Biochemist: The target is gibberellin regulated protein from Carya illinoinensis, the pecan, and the binder is an antibody Fv, numbered sequentially along each chain.

Target: MNLLCDCKGKCNYRCSKASRHKMCIRACNTCCSRCNCVPPGTSGNYEVCPCYWHMTTHGGRRKCP

Starting design: VH: QVQLQQSGPDVVRPGVSVKISCKGSGYTFTSHLMHWVKQSHAKSLEWIGVIRPKKGVTKYNQKFKGKAAITVDKSSSTAYLELARLTSEDSAIYYCASEDQGDYKLYWGQGTSVTVSS VL: DIVLTQSPATLSVTPGDSVSLSCRASQTVSLYLHWYQQKSHESPRLLIKYAKILDSGIPSRFSGSGSGTDFTLSINSVETEDFGMYFCQQIYNMIATFGAGTKLELK

Predicted complex (target, then binder):
């Protein structure tokens, strides 16, 4: 699984419609490197990647785009 | 438009090897995972394994370790499935399937029939 | 090994009927379940990925639900092009297995 996970490619797609593209890419790759998973599509579908979904900032807000 | 073209049918004797090809076109070959799937006489589908063409990394169904070898040639955008020491249980249709890593859409080849005949 | 049990084996319907196809896993597969359609002499076609995400280009009359061990593929108002075999596939723990299929046929 881990070596098959192309975080860079997945995050490039995930963030392709983000208004803050560089911030999206950084956050996505951080989350993907920990979780080896990025939800499909450009938004939503978080339930496919529970680790990614439940990562939060110090303020308790969702960290991963 | 993603297209996968597989090699033609093979009729072979038990004990030999066969190598099936799957040429991808209409997309960046190294941006997708490539899967191989077996469909036996009973129409059941079995996942054989997957390769990440960019890195050459593979993962196999344990049932097919020692039986199947998945490789790619990036310069020709072609994936291969080699089946060793064929028996009648290996008679099946074999599919390649390309997986887009953005939306996980799958694209299937047309299938390759392998018949192992005594 | 995870076993997927599909029911019914055959479902005979008239176009316009709404139907549900069942797939049960012998142990939890979370959301890691896909649905495929295969018509005679054709390659499998992905319909639903990760239990409920409709693949691009698949008509909205198809939908998927469930998680864990019990999954359903629903077809709202079956059309004539929908007849064929339907397979579920799990990808939990990177070892994929398929159910034996449900045949959807004209009554």
């Amino acid at each position: 699984m881990n070596l098959l996970c192309d975080c860079k490619g997945k995050c490039n797609y995930r963030c392709s419609k983000a208004s803050r593209h560089k911030m999206c890419i950084r956050a996505c790759n951080t989350c993907c490197s920990r979780c080896n998973c990025v939800p499909p599509g450009t938004s939503g579908n978080y339930e496919v990647c529970p680790c990614y979904w439940h990562m939060t900032t110090h303020g308790g807000r969702r960290k991963c785009p | 438009q993603v297209q996968l073209q597989q090699s033609g049918p093979d009729v072979v004797r038990p004990g030999v090897s066969v190598k099936i090809s799957c040429k991808g076109s209409g997309y960046t070959f190294t941006s997708h995972l490539m899967h191989w799937v077996k469909q036996s006489h009973a129409k059941s589908l079995e996942w054989i394994g997957v390769i990440r063409p960019k890195k050459g990394v593979t993962k196999y169904n344990q049932k097919f370790k020692g039986k199947a070898a998945i490789t790619v040639d990036k310069s020709s955008s072609t994936a291969y499935l080699e089946l060793a020491r064929l028996t009648s249980e290996d008679s099946a249709i074999y599919y390649c399937a390309s997986e887009d890593q953005g939306d996980y859409k799958l694209y299937w080849g047309q299938g390759t029939s392998v018949t192992v005949s005594s | 090994d995870i076993v997927l049990t599909q029911s019914p084996a055959t479902l005979s319907v008239t176009p316009g009927d709404s139907v549900s196809l069942s797939c049960r896993a012998s142990q939890t597969v979370s959301l890691y379940l896909h649905w495929y359609q295969q018509k005679s002499h054709e390659s499998p076609r992905l319909l639903i990925k990760y239990a409920k995400i409709l693949d691009s280009g698949i008509p909205s009359r198809f939908s998927g639900s469930g998680s864990g061990t019990d999954f359903t593929l629903s077809i709202n108002s079956v059309e004539t092009e929908d007849f064929g075999m339907y397979f579920c596939q799990q990808i939990y723990n990177m070892i994929a297995t398929f159910g034996a299929g449900t045949k959807l046929e004209l009554k």

How does it sit?

Structural biologist: Every structure and outcome here is computed, and none is measured. Heavy-chain CDR-H2 covers target L3 and L4 and forms salt bridges with target D6, while CDR-H3 reaches target K10, Y13, P40 and G41. The light-chain loops meet target N45, E47 and V48. This design is our first template, the one to beat.

Biochemist: Take heavy-chain V57I with light-chain M94D. V57 rests on target L3 and L4, and M94, in CDR-L3, grazes L4. Would this mutant likely compromise the hold on the target?

Structural biologist: Unlikely; the hold is predicted to tighten, so this becomes the template. I57 only brushes target L4, while D94 packs against target N2, perhaps suiting that polar neighbor better than methionine. CDR-H3 also trades contacts, with heavy-chain Q101 gaining hydrogen bonds to the backbone of target L4 and D6. Neither change can take sole credit.

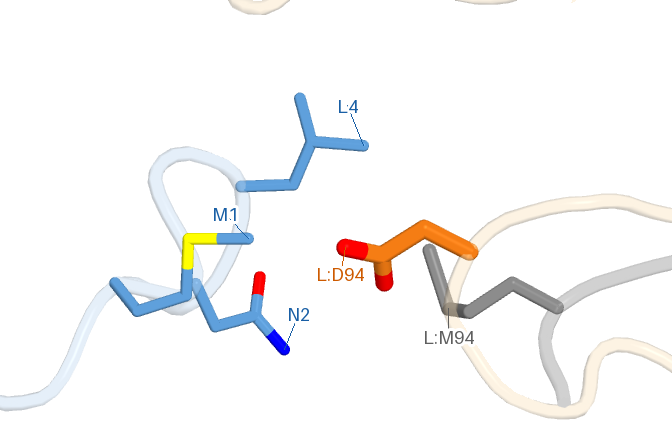
Light-chain M94D beside target M1, N2 and L4, with the old side chain gray, the new one orange and target residues blue. In every panel, a dashed line is a polar contact in that particular model; only those that persist from model to model count as bonds in the text.

Biochemist: Heavy-chain R52 packs on target L4 and D6 and pairs with D6's charge; light-chain D94 meets target N2. Any binding penalty from R52F/D94E?

Structural biologist: None predicted, and no bonus either, so the template stays. Both new residues keep the packing. Phenylalanine cannot make the salt bridge, but heavy-chain K54 picks one up with target D6, which may compensate.

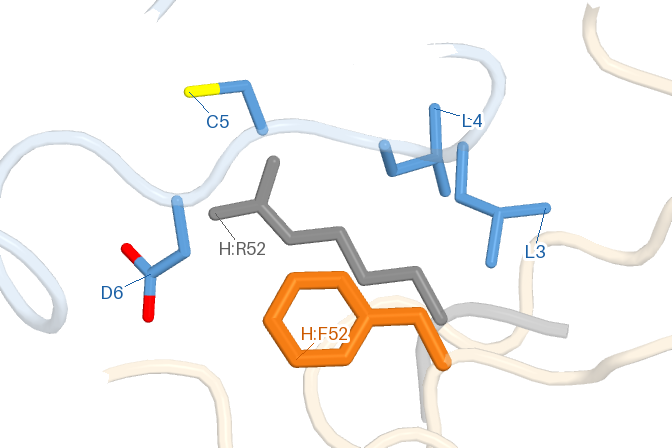
Heavy-chain R52F with target L3, L4, C5 and D6.

Biochemist: Heavy-chain D103 hydrogen-bonds to target Y13 and the G41 backbone, and light-chain I53, in CDR-L2, lies against target N45. Hypothetically, would D103Y/I53Q make binding worse or better?

Structural biologist: Far worse, by prediction, and no reliable pose emerges. A bulky ring may crowd target Y13, or glutamine may pack less well than isoleucine.

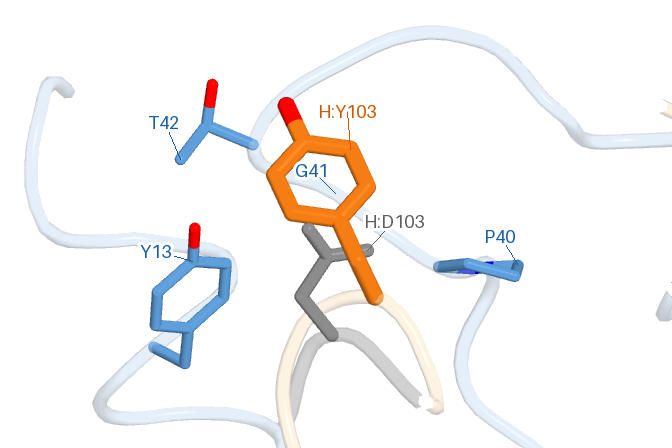
Heavy-chain D103Y near target Y13, P40, G41 and T42.

Biochemist: Would light-chain I53N/D94N, at the contacts with target N45 and N2 respectively, likely compromise the hold?

Structural biologist: Yes, the expected loss is large, with no dependable placement on the target. One change removes a hydrophobic side chain and the other a negative charge; either could matter.

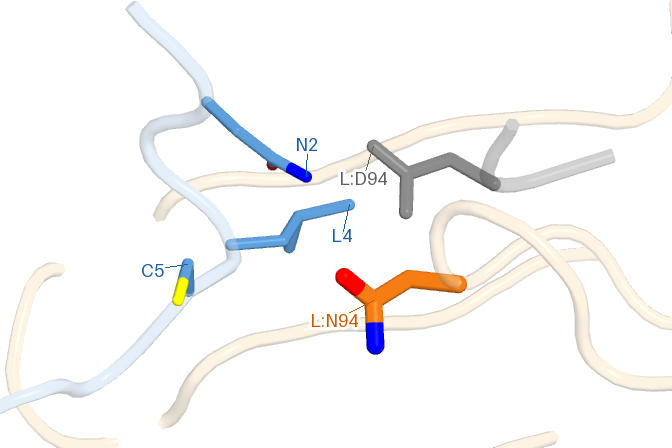
Light-chain D94N alongside target N2, L4 and C5.

Biochemist: Heavy-chain G102 skims target K10, Y13, P40 and G41, next to D103 and its hydrogen bonds. Any penalty from heavy-chain G102N/D103N?

Structural biologist: Yes, a large predicted penalty, and the pose is uncertain. Glycine permits tight turns and close approach, so a side chain may disturb this loop, though losing the neighboring charge could also contribute.

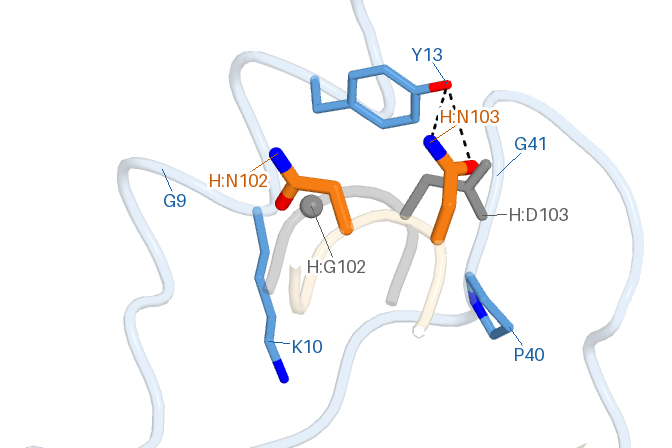
Heavy-chain G102N/D103N among target G9, K10, Y13, P40 and G41.

Biochemist: Heavy-chain L33, in CDR-H1, touches target L4, and light-chain Y50 lies against target P40 and V48. Would L33R/Y50E be worse or better?

Structural biologist: Much worse in the modelling, without a trustworthy pose. Both changes put charges against nonpolar side chains, where shedding water is probably costly.

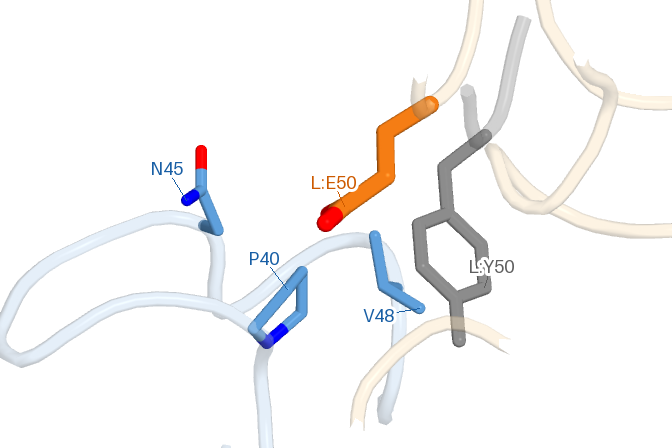
Light-chain Y50E laid onto the template's pose, with target P40, N45 and V48.

Biochemist: Now heavy-chain D103E/L106I. D103 packs on target Y13 and bonds to it and G41, while L106 has no steady target contact. Is the hold likely to suffer?

Structural biologist: Unlikely; it is predicted to tighten, and this is the new template. E103 keeps the Y13 packing without those hydrogen bonds, and I106 makes no lasting contact. The contacts don't explain the gain.

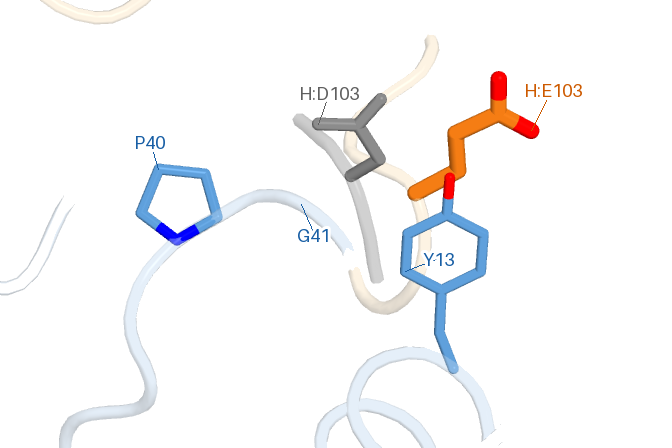
Heavy-chain D103E near target Y13, P40 and G41.

Biochemist: Heavy-chain S31 just reaches target D6, and light-chain Y50 covers target P40 and V48. Any penalty from S31E/Y50K?

Structural biologist: Yes, a severe one is predicted, with no convincing pose. Glutamate might repel target D6. And with both charges now faring badly at light-chain 50, albeit alongside other changes, I suspect the lost ring matters.

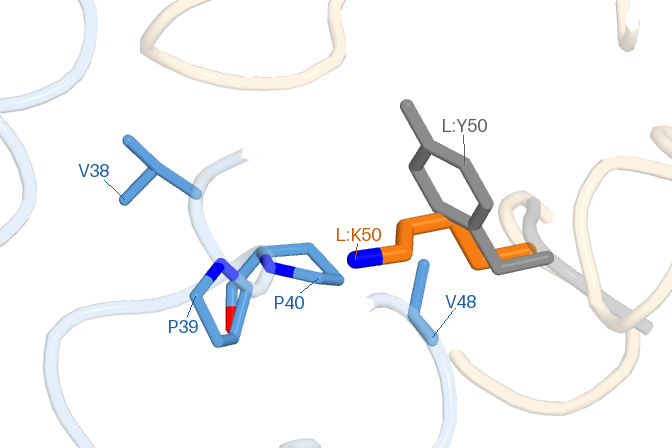
Light-chain Y50K laid onto the template's pose, with target V38, P39, P40 and V48.

Biochemist: Neither heavy-chain G56 in CDR-H2 nor light-chain I91 in CDR-L3 steadily touches the target. Hypothetically, is G56D/I91T worse or better?

Structural biologist: Better, as computed, and it becomes the template. The new residues make no steady contact either, but heavy-chain K59 takes over from heavy-chain L33 against target L4. Any benefit is probably indirect, perhaps through loop shape.

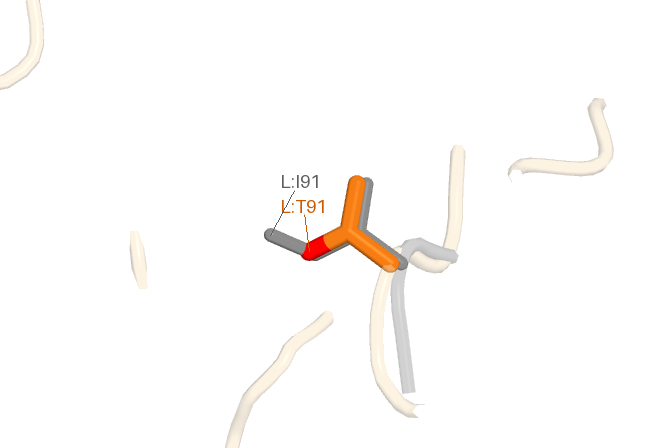
Light-chain I91T, with no target residue close enough to be drawn.

Biochemist: With heavy-chain K59 on target L4 and light-chain Y50 on target P40 and V48, would K59R/Y50V likely compromise the hold?

Structural biologist: Yes, it is predicted to weaken greatly. R59 still meets target L4, but V50 reaches only target V48, although heavy-chain Y104 gains contact with P40. Valine may be too small to span the patch; the arginine could share the blame.

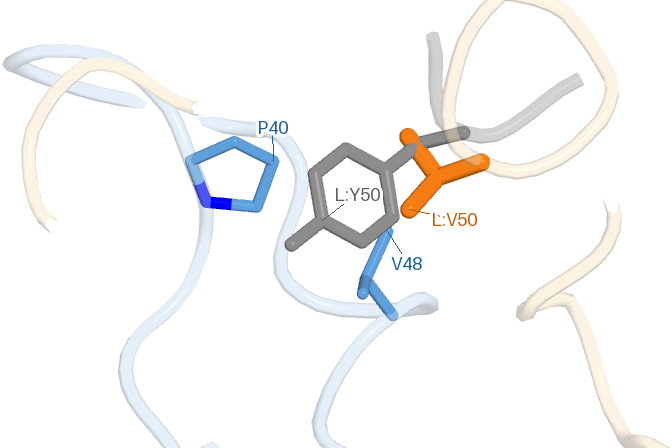
Light-chain Y50V with target P40 and V48.

Biochemist: Heavy-chain G102 now grazes target G9, K10 and Y13, and light-chain K52 forms a salt bridge with target E47. Any penalty from G102L/K52S?

Structural biologist: Yes, a steep one is expected, and the binder has no well-defined pose. Leucine may not fit against the target's helix, and serine cannot supply the charge that E47 pairs with.

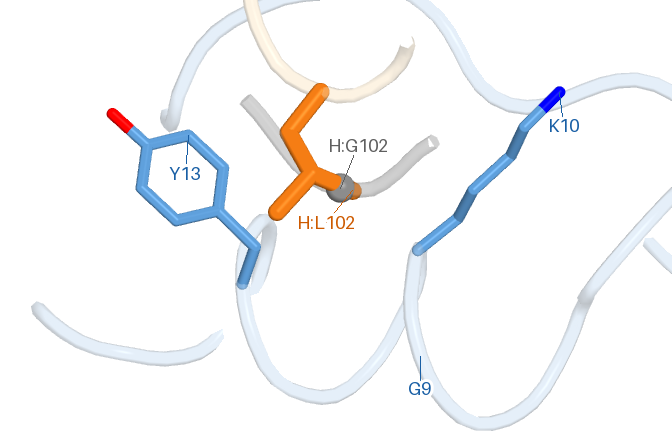
Heavy-chain G102L beside target G9, K10 and Y13.

Biochemist: What about heavy-chain G102N with light-chain Y50W, at that same helix and the target's P40 and V48 patch? Worse or better?

Structural biologist: Far worse, the prediction says. N102 packs on target Y13 and makes a backbone hydrogen bond with target G41, while W50 keeps both contacts. But CDR-H2 loses its contacts with target L3 as other heavy-chain contacts form. Extra bulk may unsettle the overall fit, despite looking good locally.

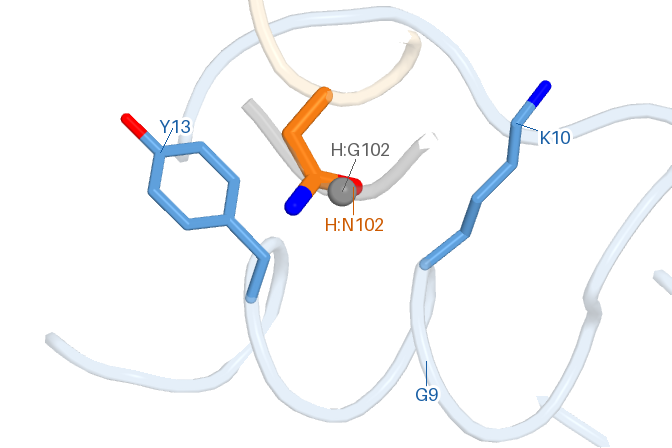
Heavy-chain G102N beside target G9, K10 and Y13.

Biochemist: Light-chain Y32, in CDR-L1, packs on target V48 and hydrogen-bonds to its backbone; light-chain D94 now only brushes target N2. Would Y32D/D94L likely loosen the hold?

Structural biologist: Yes, sharply, in the predictions. D32 has no steady contact, L94 merely grazes target N2 and L4, and light-chain I53 leaves target P40. Aspartate is probably too short to do tyrosine's job, though losing the acid at 94 may count too.

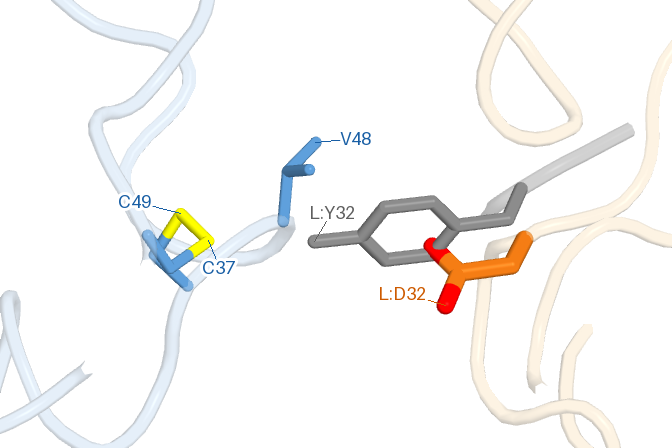
Light-chain Y32D near target C37, V48 and C49.

Biochemist: Heavy-chain K59 leans on target L4, and light-chain I53 on target P40 and N45. Any penalty from K59Y/I53L?

Structural biologist: Yes, a large computed penalty. Y59 packs on target L3 instead, and heavy-chain R52 and I57 lose their contacts with that residue. L53 keeps only target N45. The ring may displace its neighbors, and isoleucine's shape may matter beyond its hydrophobicity.

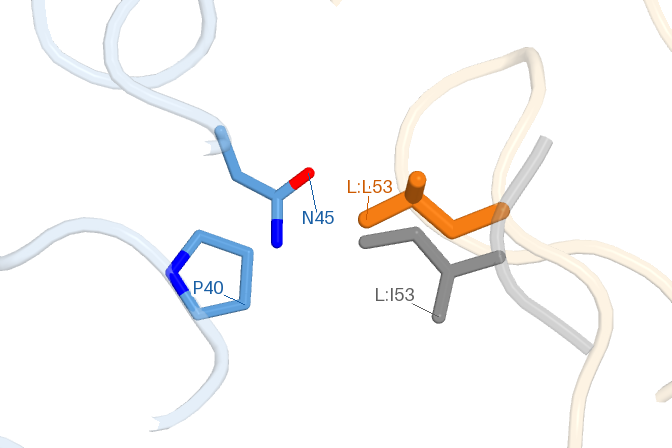
Light-chain I53L with target P40 and N45.

Biochemist: In the template, heavy-chain R52 bonds to the target L3 backbone, packs on L4 and D6, and salt-bridges D6. Heavy-chain I57 now packs on target L3. Is R52K/I57S worse or better?

Structural biologist: Predicted binding is much worse, and the pose shifts. K52 retains the D6 salt bridge but loses target L3 and L4, and S57 has no steady contact. Since phenylalanine was tolerated at 52, packing on these leucines probably matters more than that residue's charge.

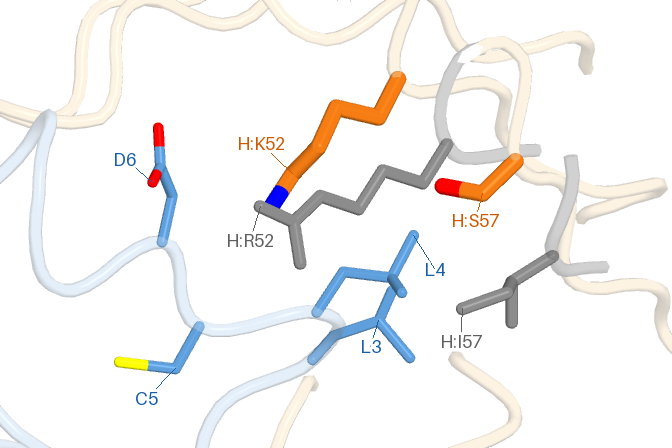
Heavy-chain R52K/I57S with target L3, L4, C5 and D6.

Biochemist: Heavy-chain I57V/E103D restores the starting residues at the contacts with target L3 and Y13. Would that likely compromise the hold?

Structural biologist: Unlikely; the predicted hold is about the same, and the template stays. V57 still packs on target L3, and D103 packs on and hydrogen-bonds to target Y13. This hints that the earlier gains owed more to light-chain M94D and heavy-chain L106I, though neither appears alone.

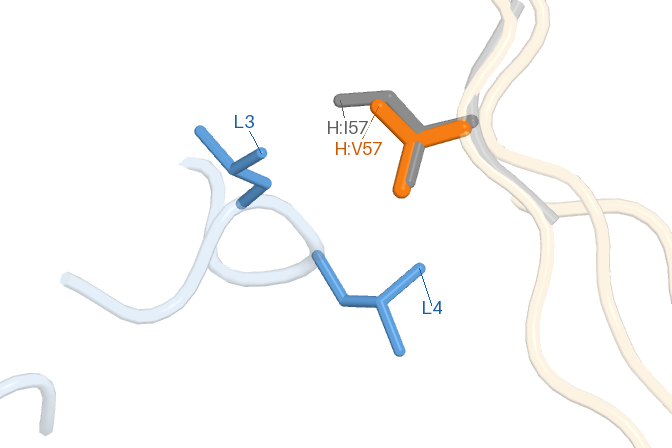
Heavy-chain I57V beside target L3 and L4.

Biochemist: Which design comes out best overall?

Structural biologist: The one carrying heavy-chain G56D/V57I/D103E/L106I and light-chain I91T/M94D. It is predicted to bind far better than the start, with a confidently modelled interface.

Final design: VH: QVQLQQSGPDVVRPGVSVKISCKGSGYTFTSHLMHWVKQSHAKSLEWIGVIRPKKDITKYNQKFKGKAAITVDKSSSTAYLELARLTSEDSAIYYCASEDQGEYKIYWGQGTSVTVSS VL: DIVLTQSPATLSVTPGDSVSLSCRASQTVSLYLHWYQQKSHESPRLLIKYAKILDSGIPSRFSGSGSGTDFTLSINSVETEDFGMYFCQQTYNDIATFGAGTKLELK

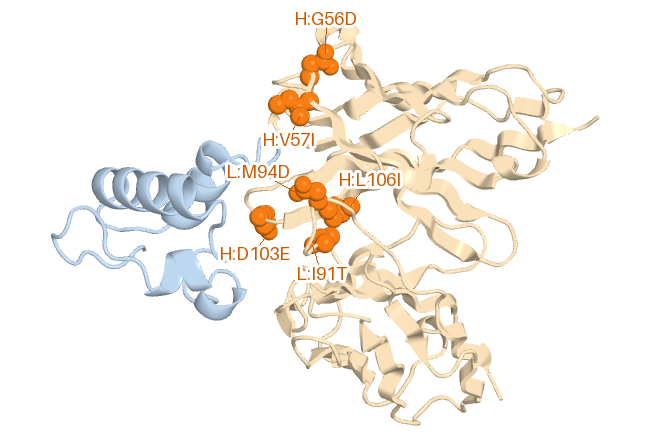
The whole final complex, with the target pale blue, the binder pale orange and side chains that differ from the start as orange spheres.

Biochemist: So what does this target want from a binder?

Structural biologist: The predictions favor covering two nonpolar patches, with polar contacts around them. Target L3 and L4 take heavy-chain V50, the lysine at 59, valine or isoleucine at 57, and a broad side chain at 52, either arginine or phenylalanine. Target P40 and V48 take light-chain L31, tyrosines at 32 and 50, and isoleucine at 53.

Around those patches, they favor a positive partner for target D6, light-chain K52 opposite target E47, and an acid at light-chain 94 near target N2. In the heavy-chain CDR-H3, they favor Q101 bonding to the target backbone, glycine at 102, and an acid at 103 against target Y13.

They argue against putting charges on the nonpolar patches in place of existing packing, shrinking or enlarging the light-chain tyrosine at 50, and adding bulk at heavy-chain 59 or 102. Because every mutant pairs its changes, each of these preferences remains an inference.